A binder for the YgiT-type zinc finger protein of Paenibacillus had to suit a largely helical site where leucines and aromatic rings lie among acidic and basic side chains. The chemical problem was to cover the nonpolar surface without stripping water from charges that would then lack a partner.

Target sequence: MQKQCQCGEPMGLELRKVIYASKVEILHVPVFSCPSCFSSEVLQHVTKDIKELLQSLGSKPAPRRISFARNNELAEIIRKLVLEEADNPNVDWQSALEERMELRINLLLDLYRYARSLGDEDWMNDVEKRLVQLSGFTSKSVFTNTKN

Starting design, a helical minibinder of 72 residues: SRIRQLYFALRVARELGDERRFREVFLRFFGASPATEAAYESFVERYERAAESGDYDFDEDQEALEAFLRSQ

The two are predicted to dock like this:
């Protein structure tokens, strides 16, 4: 999805490092940024998971470096997309993101079926959480297709 | 056809970053030992060759894995 800045320019999708409590470097946070006015904002679809991550770190965390993409499937898809299309100025970010999300959802559904065949409820629950991370962005049909 | 499901599951797990969890399931299912760890590594090696060449021989691979595990 292409987002427009308040200044009228289209915003770019990129990954940023966020510093929490002067101690923790949180990598791979997806943001929209404007090349003209330099404003930036965290992708709305991941703000809940970022807040939960920050809460889990507490008020006095030990110094560390972590990747937000390990906690959020949408961020992981964006991380791979940005990395793989780094030198392509003609990327239709909305179409590319939607295509990769569909592929990722299908892989997660395949993994869910495999975990179910093993009776591994913890793995099934993990996959369900990862599917929910993607559902708020694209398609409610994800839950209607779990029958397969 | 068990080996086909294992190859598919390994491919999916690697793509989704779950290979470590798949490995733990493999070791738990076949028994945690140095022999089973070697079988897992051999299984991954065979998968990688097959995936690179596009030439899967699921019957041969299943027989090889079963023979290795029986010999332990």
């Amino acid at each position: 999805m292409q987002k427009q800045c308040q200044c009228g320019e289209p915003m770019g999708l990129e990954l940023r490092k966020v510093i929490y409590a002067s101690k923790v470097e949180i990598l791979h946070v997806p943001v929209f940024s404007c090349p003209s006015c330099f404003s930036s904002e965290v992708l709305q679809h991941v703000t809940k998971d970022i807040k939960e991550l920050l809460q889990s770190l507490g008020s006095k965390p030990a110094p560390r470096r972590i990747s937000f993409a390990r906690n959020n499937e949408l961020a992981e898809i964006i991380r791979k997309l940005v990395l793989e299309e780094a030198d392509n100025p003609n990327v239709d970010w909305q179409s590319a993101l939607e295509e990769r999300m569909e592929l990722r959802i299908n892989l997660l559904l395949d993994l869910y079926r495999y975990a179910r065949s093993l009776g591994d409820e913890d793995w099934m629950n993990d996959v369900e959480k990862r599917l929910v991370q993607l559902s708020g962005f694209t398609s409610k049909s994800v839950f209607t297709n779990t029958k397969n | 056809s068990r080996i086909r499901q294992l190859y598919f599951a390994l491919r999916v797990a690697r793509e989704l970053g779950d290979e470590r969890r798949f490995r733990e399931v493999f070791l738990r299912f076949f028994g945690a030992s140095p022999a089973t760890e070697a079988a897992y590594e051999s299984f991954v090696e065979r998968y990688e060759r097959a995936a690179e060449s596009g030439d899967y021989d699921f019957d041969e691979d299943q027989e090889a894995l079963e023979a290795f595990l029986r010999s332990q």

All structures and outcomes below were computed rather than measured, and real binding may differ. Each variant was made from the running best and compared with it.

## Variant 1: L6Y

L6Y replaced a leucine in the binder's first helix that only grazed target Tyr114. Relative to the starting design, the predicted result was far worse. The variant could not be placed reliably on the target. So slight a contact does not explain the loss, although the larger ring may have disturbed the binder's own packing.

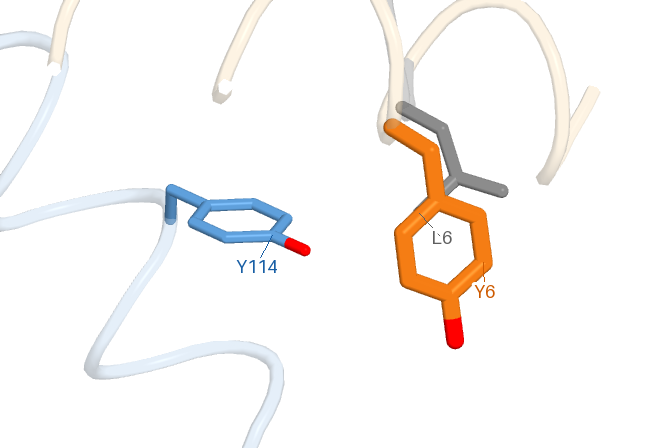
L6Y is shown beside target Tyr114, with the old side chain in gray, the new one in orange and the target in blue. The close-ups each come from a single predicted structure, whose polar contacts are dashed; some don't hold up in repeat predictions, and the text doesn't count them.

## Variant 2: R21Y

R21Y changed an arginine in the binder's second helix that lay against target Trp123. Its modelled effect on binding was favorable, and the variant became the running best. The binder shifted, and its Tyr21 hydrogen-bonded to target Glu73 and Arg130 while resting against Leu108, Leu111 and Arg130. Binder Arg20 also gained a hydrogen bond to the backbone of target Arg70. Tyrosine plausibly suited this mixed surface by offering a ring to the leucines and a hydroxyl to their polar neighbors.

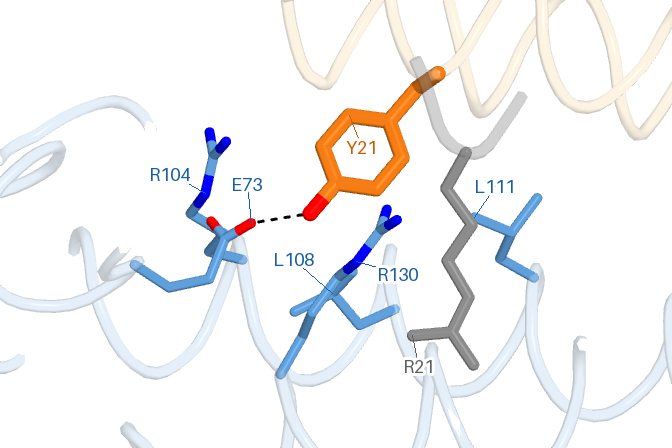
R21Y is shown with target Glu73, Arg104, Leu108, Leu111 and Arg130, the old binder superposed on the new pose.

## Variant 3: A39F

A39F enlarged a residue in the binder's third helix that had no stable contact with the target. With this substitution, predicted affinity increased, and Phe39 was carried forward alongside Tyr21. The phenylalanine made no stable target contact either, so any benefit was presumably indirect, perhaps through packing within the binder.

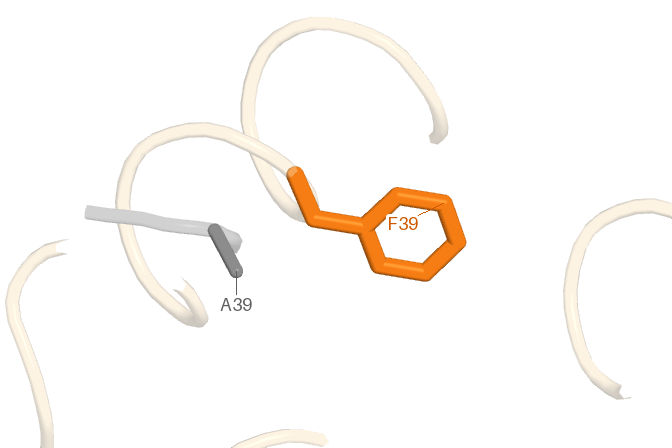
A39F is shown with no target residue near enough to be drawn.

## Variant 4: L16S

L16S altered a leucine at the end of the binder's first helix, which sat against target Arg104, Leu107 and Leu108 and made backbone hydrogen bonds with Lys80 and Arg104. Against the running best, the variant was predicted to be far worse. Ser16 kept only the Leu107 contact, and binder Phe8, Val12 and Glu15 also lost packing. A small polar side chain probably could not cover the nonpolar patch, loosening the rest of the helix.

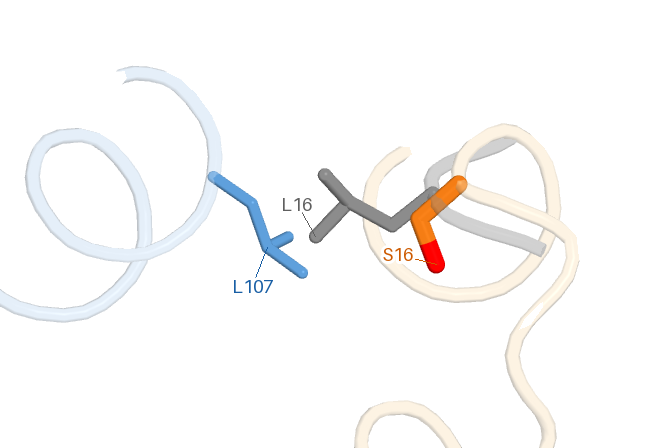
L16S is shown with target Leu107, the old binder superposed on the new pose.

## Variant 5: G17E

G17E added an acidic side chain to a binder loop, where glycine had only brushed target Lys80. When its effect on binding was computed, the result was strongly unfavorable. Glu17 formed a salt bridge and a backbone hydrogen bond with Lys80 but also approached target Glu84. Repulsion between the acids, or the loss of glycine's backbone freedom in the turn, may have outweighed the new bonds.

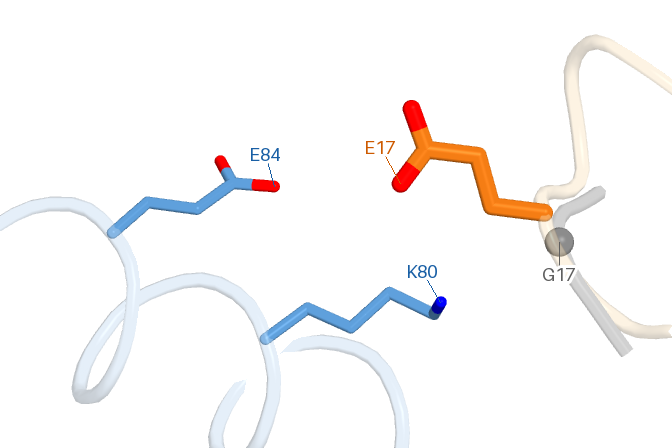
G17E is shown with target Lys80 and Glu84.

## Variant 6: R20E

R20E reversed the charge of binder Arg20, which hydrogen-bonded to the backbone of target Arg70 and lay near the similarly charged target Arg130. As a result, expected affinity fell sharply. No dependable binding geometry emerged. Although an acid might have complemented Arg130, glutamate cannot donate a side-chain hydrogen bond to a backbone carbonyl, and that link may have mattered more.

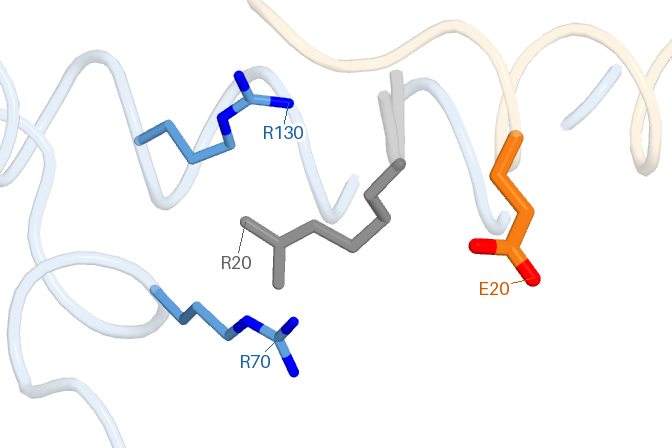
R20E is shown with target Arg70 and Arg130.

## Variant 7: A64L

A64L replaced an alanine in the binder's fourth helix that made no persistent target contact. The prediction was far worse than for the running best, and the binder's placement became uncertain. Interface contacts do not account for this, though leucine may have crowded the binder's fold.

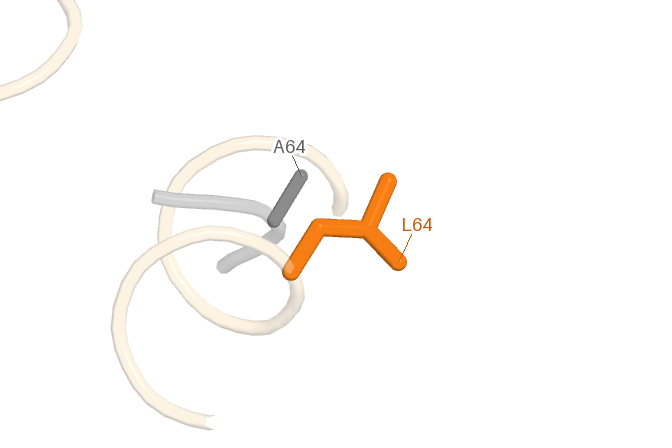
A64L is shown superposed on the earlier design's pose, with no target residue near enough to be drawn.

## Variant 8: A9G

A9G removed the methyl group with which Ala9, in the binder's first helix, touched target Tyr114. The substitution was evaluated as strongly unfavorable for predicted binding. It yielded no well-defined complex. Glycine offers no side chain to an aromatic ring and tends to destabilize helices, and either effect could have contributed.

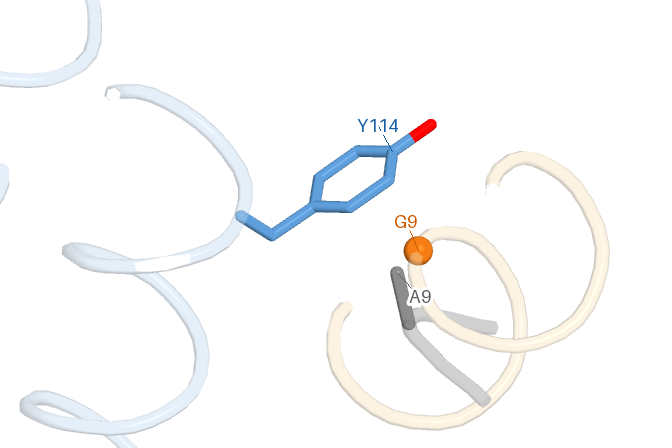
A9G is shown with target Tyr114.

## Variant 9: Y21F

Y21F removed the hydroxyl of binder Tyr21, a residue that hydrogen-bonded to target Glu73 and Arg130 and lay against Leu108, Leu111 and Arg130. In consequence, modelled affinity dropped steeply. The variant had no trustworthy pose. The ring alone was apparently insufficient, suggesting that the arrangement adopted with tyrosine depended on its hydrogen bonds.

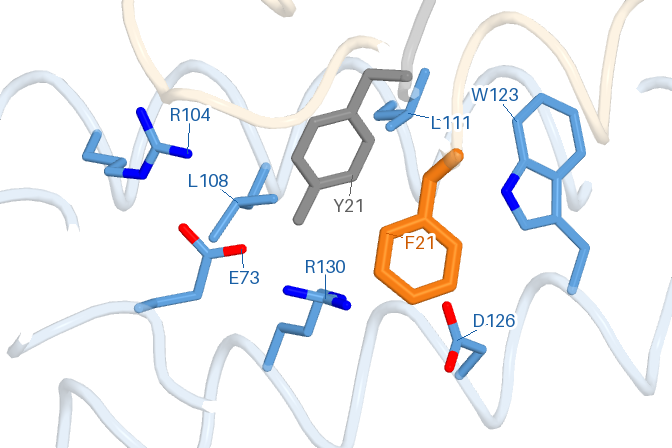
Y21F is shown on the earlier design's pose, among target residues including Glu73, Leu108, Leu111 and Arg130.

## Variant 10: V12I, R20W and V25W

V12I, R20W and V25W were introduced together. Binder Val12 had touched target Leu107 and Asp110, binder Arg20 had bonded to the backbone of target Arg70, and binder Val25 had rested on target Trp123. Compared with the running best, the computed outcome was far worse.

In a shifted pose, Ile12 met target Leu107 and Leu111, Trp20 found no lasting partner, and Trp25 lay against target Leu118. Binder Leu16 exchanged its backbone hydrogen bonds with target Lys80 and Arg104 for one with Arg130. Added bulk or the lost Arg20 bond may have been responsible, but no single substitution could be blamed.

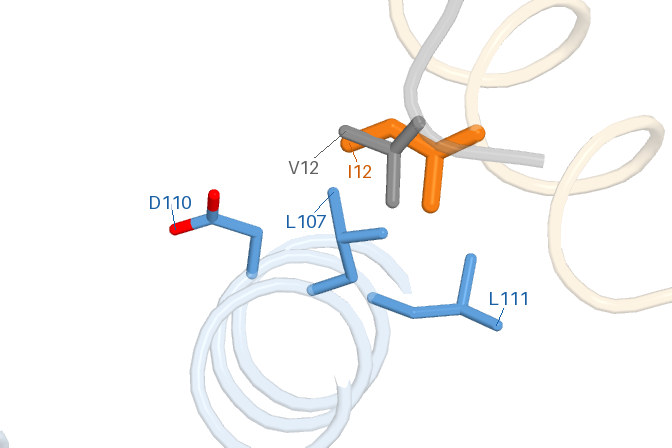
V12I is shown with target Leu107, Asp110 and Leu111.

## Variant 11: L16K

L16K put a positive charge in place of binder Leu16, which nestled against target Arg104, Leu107 and Leu108. Its predicted effect on binding was highly unfavorable. No reliable docking arrangement was obtained. As with serine, the loss of a branched nonpolar side chain was the likely cause, here perhaps compounded by repulsion from target Lys80 and Arg104.

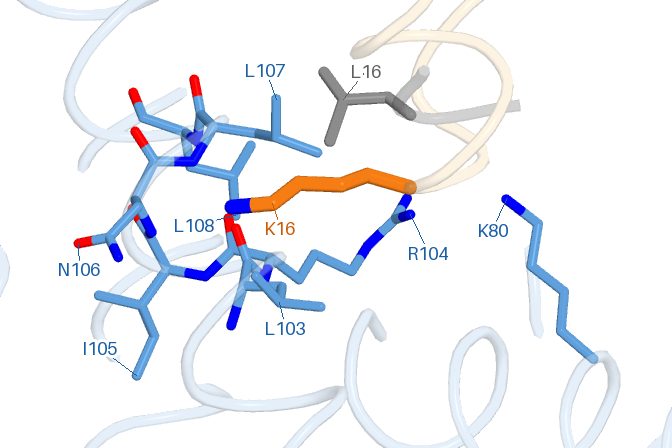
L16K is shown on the earlier design's pose, among target residues including Lys80, Arg104, Leu107 and Leu108.

## Variant 12: E15F

E15F exchanged a glutamate in the binder's first helix, which leaned on target Leu107, for an aromatic residue. With this change, computed affinity decreased greatly. The binder's position on the target was left unresolved. Phenylalanine can suit a neighboring leucine, but here it may have been too bulky, or the acid may have been useful near target Lys80 and Arg104.

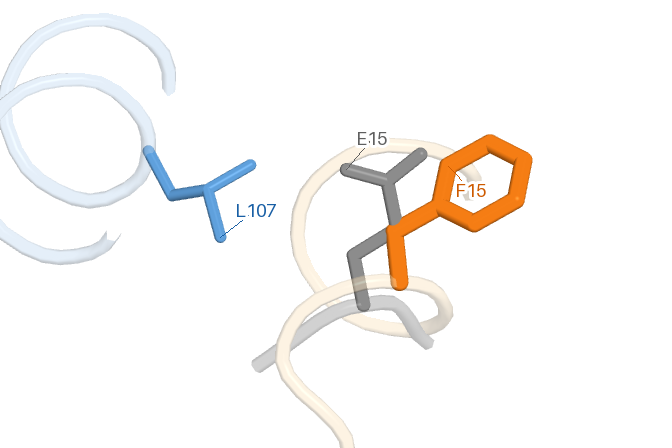
E15F is shown on the earlier design's pose with target Leu107.

## Variant 13: Y21R, R28Q and F29Q

Y21R, R28Q and F29Q all fell in the binder's second helix. Tyr21 had engaged target Glu73, Leu108, Leu111 and Arg130. Binder Arg28 had lain against target Asp120 and Trp123, forming a salt bridge with the former, while binder Phe29 had scarcely reached target Tyr114 and Leu118. Relative to the running best, the combination was predicted to be better, and all three substitutions were carried forward.

The pose shifted again. Binder Arg21 returned to target Trp123 and took over the salt bridge with Asp120, binder Gln28 made no stable contact, and binder Gln29 settled against target Leu118. Binder Val12 and Leu16 regained contact with target Leu111. Because tyrosine had earlier outperformed arginine at position 21, the preference there probably depended on the surrounding sequence, although the three contributions were not separated.

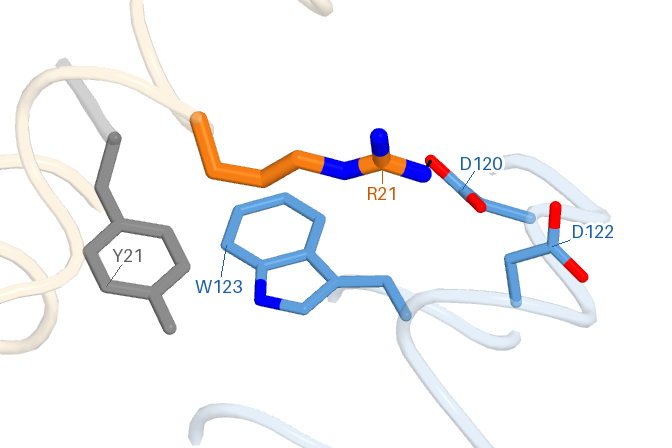
Y21R is shown with target Asp120, Asp122 and Trp123, the old binder superposed on the new pose.

## Variant 14: E15Y, L16N and D18M

E15Y, L16N and D18M flanked the loop between the binder's first two helices. Glu15 and Leu16 had together covered target Arg104, Leu107, Leu108 and Leu111, with backbone hydrogen bonds to Lys80, Arg104 and Arg130. Binder Asp18 had engaged target Leu111, Trp123 and Arg130. Evaluated together, the substitutions were strongly unfavorable for modelled binding. No credible complex was produced. The loss was consistent with the earlier results at positions 15 and 16 but could not be apportioned.

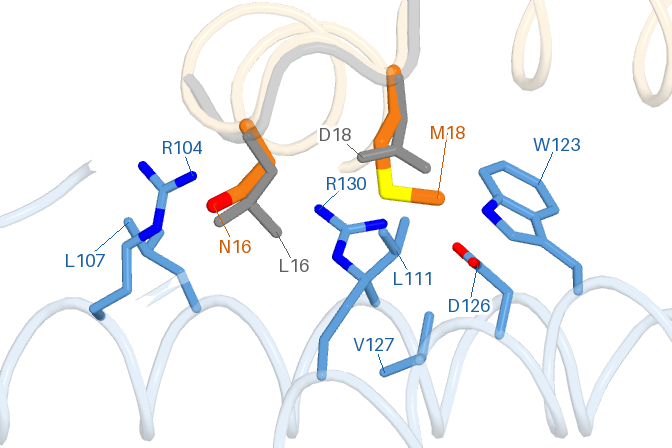
L16N and D18M are shown on the earlier design's pose, among target residues including Arg104, Leu107, Leu111, Trp123 and Arg130.

## Variant 15: D18G

D18G removed the side chain of binder Asp18. On the target, this residue had touched Leu111 and Trp123, hydrogen-bonded to Trp123 and formed a salt bridge with Arg130, despite lying near Asp126. As a result of the substitution, predicted affinity fell substantially. Gly18 only skimmed Trp123, and binder Val12 lost contact with target Asp110. The aspartate's interactions apparently outweighed any repulsion from Asp126, though glycine may also have weakened the helix.

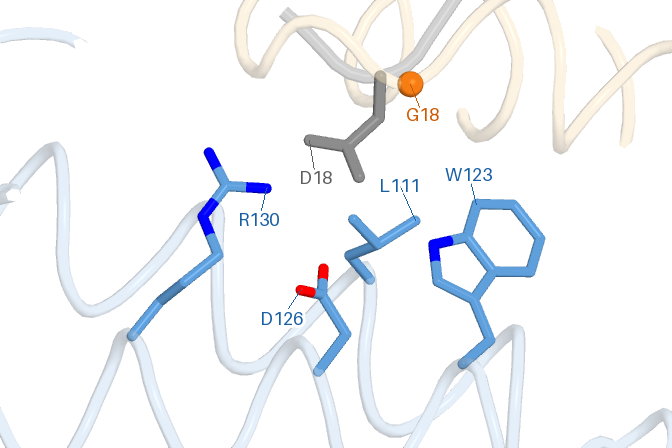
D18G is shown with target Leu111, Trp123, Asp126 and Arg130.

## Variant 16: F8Y

F8Y added a hydroxyl to Phe8 in the binder's first helix, which rested against target Asp110. The variant was predicted to be about equivalent to the running best and was not carried forward. Tyr8 kept the contact and added a hydrogen bond to Asp110, while binder Val12 lost its contact with that residue. The new bond may have merely offset this loss or the cost of displacing water.

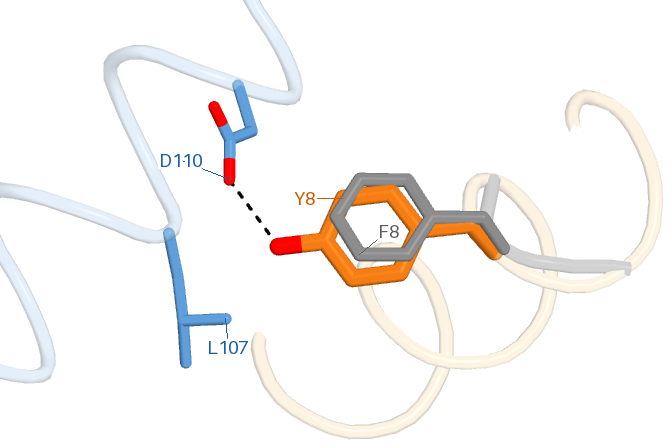
F8Y is shown with target Leu107 and Asp110.

## Final design and the preferences of the site

The best design overall was variant 13, which was predicted to be far better than the starting design. With Arg21 restored, it differed from the start by R28Q, F29Q and A39F, and its interface was modelled with confidence.

Final sequence: SRIRQLYFALRVARELGDERRFREVFLQQFGASPATEAFYESFVERYERAAESGDYDFDEDQEALEAFLRSQ

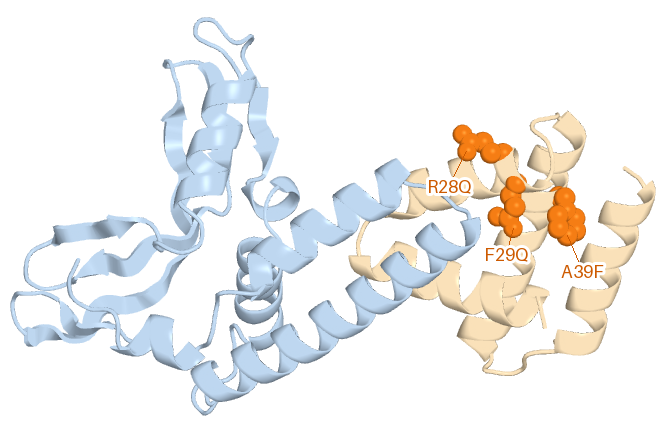
The final complex is shown with the target in pale blue, the binder in pale orange and the side chains that differ from the start as orange spheres.

The predictions favored an interface carried by the binder's first two helices. On the first, they favored leucine at position 16 against target Arg104, Leu107, Leu108 and Leu111, supported by binder Val12 and Glu15 and followed by glycine in the loop. Alanine was preferred to glycine at position 9 opposite target Tyr114, and either phenylalanine or tyrosine served at position 8 against target Asp110.

On the second helix, they favored aspartate at position 18 to pair with target Trp123 and Arg130. Position 21 appeared to need a side chain capable of both packing and polar bonding, either tyrosine or, in the final context with glutamines at 28 and 29, arginine reaching target Asp120. Binder Phe22, Val25 and Gln29 completed the coverage of target Tyr114, Leu118 and Trp123. Away from the interface, phenylalanine was favored at binder position 39 and alanine at 64.

The predictions disfavored polar or charged replacements for binder Leu16, aromatic residues at 6 or 15, glycine at 9 or 18, and, in the Tyr21 background, glutamate at 17 or 20 or removal of the tyrosine hydroxyl. An added salt bridge or hydrogen bond was not in itself enough to raise predicted affinity.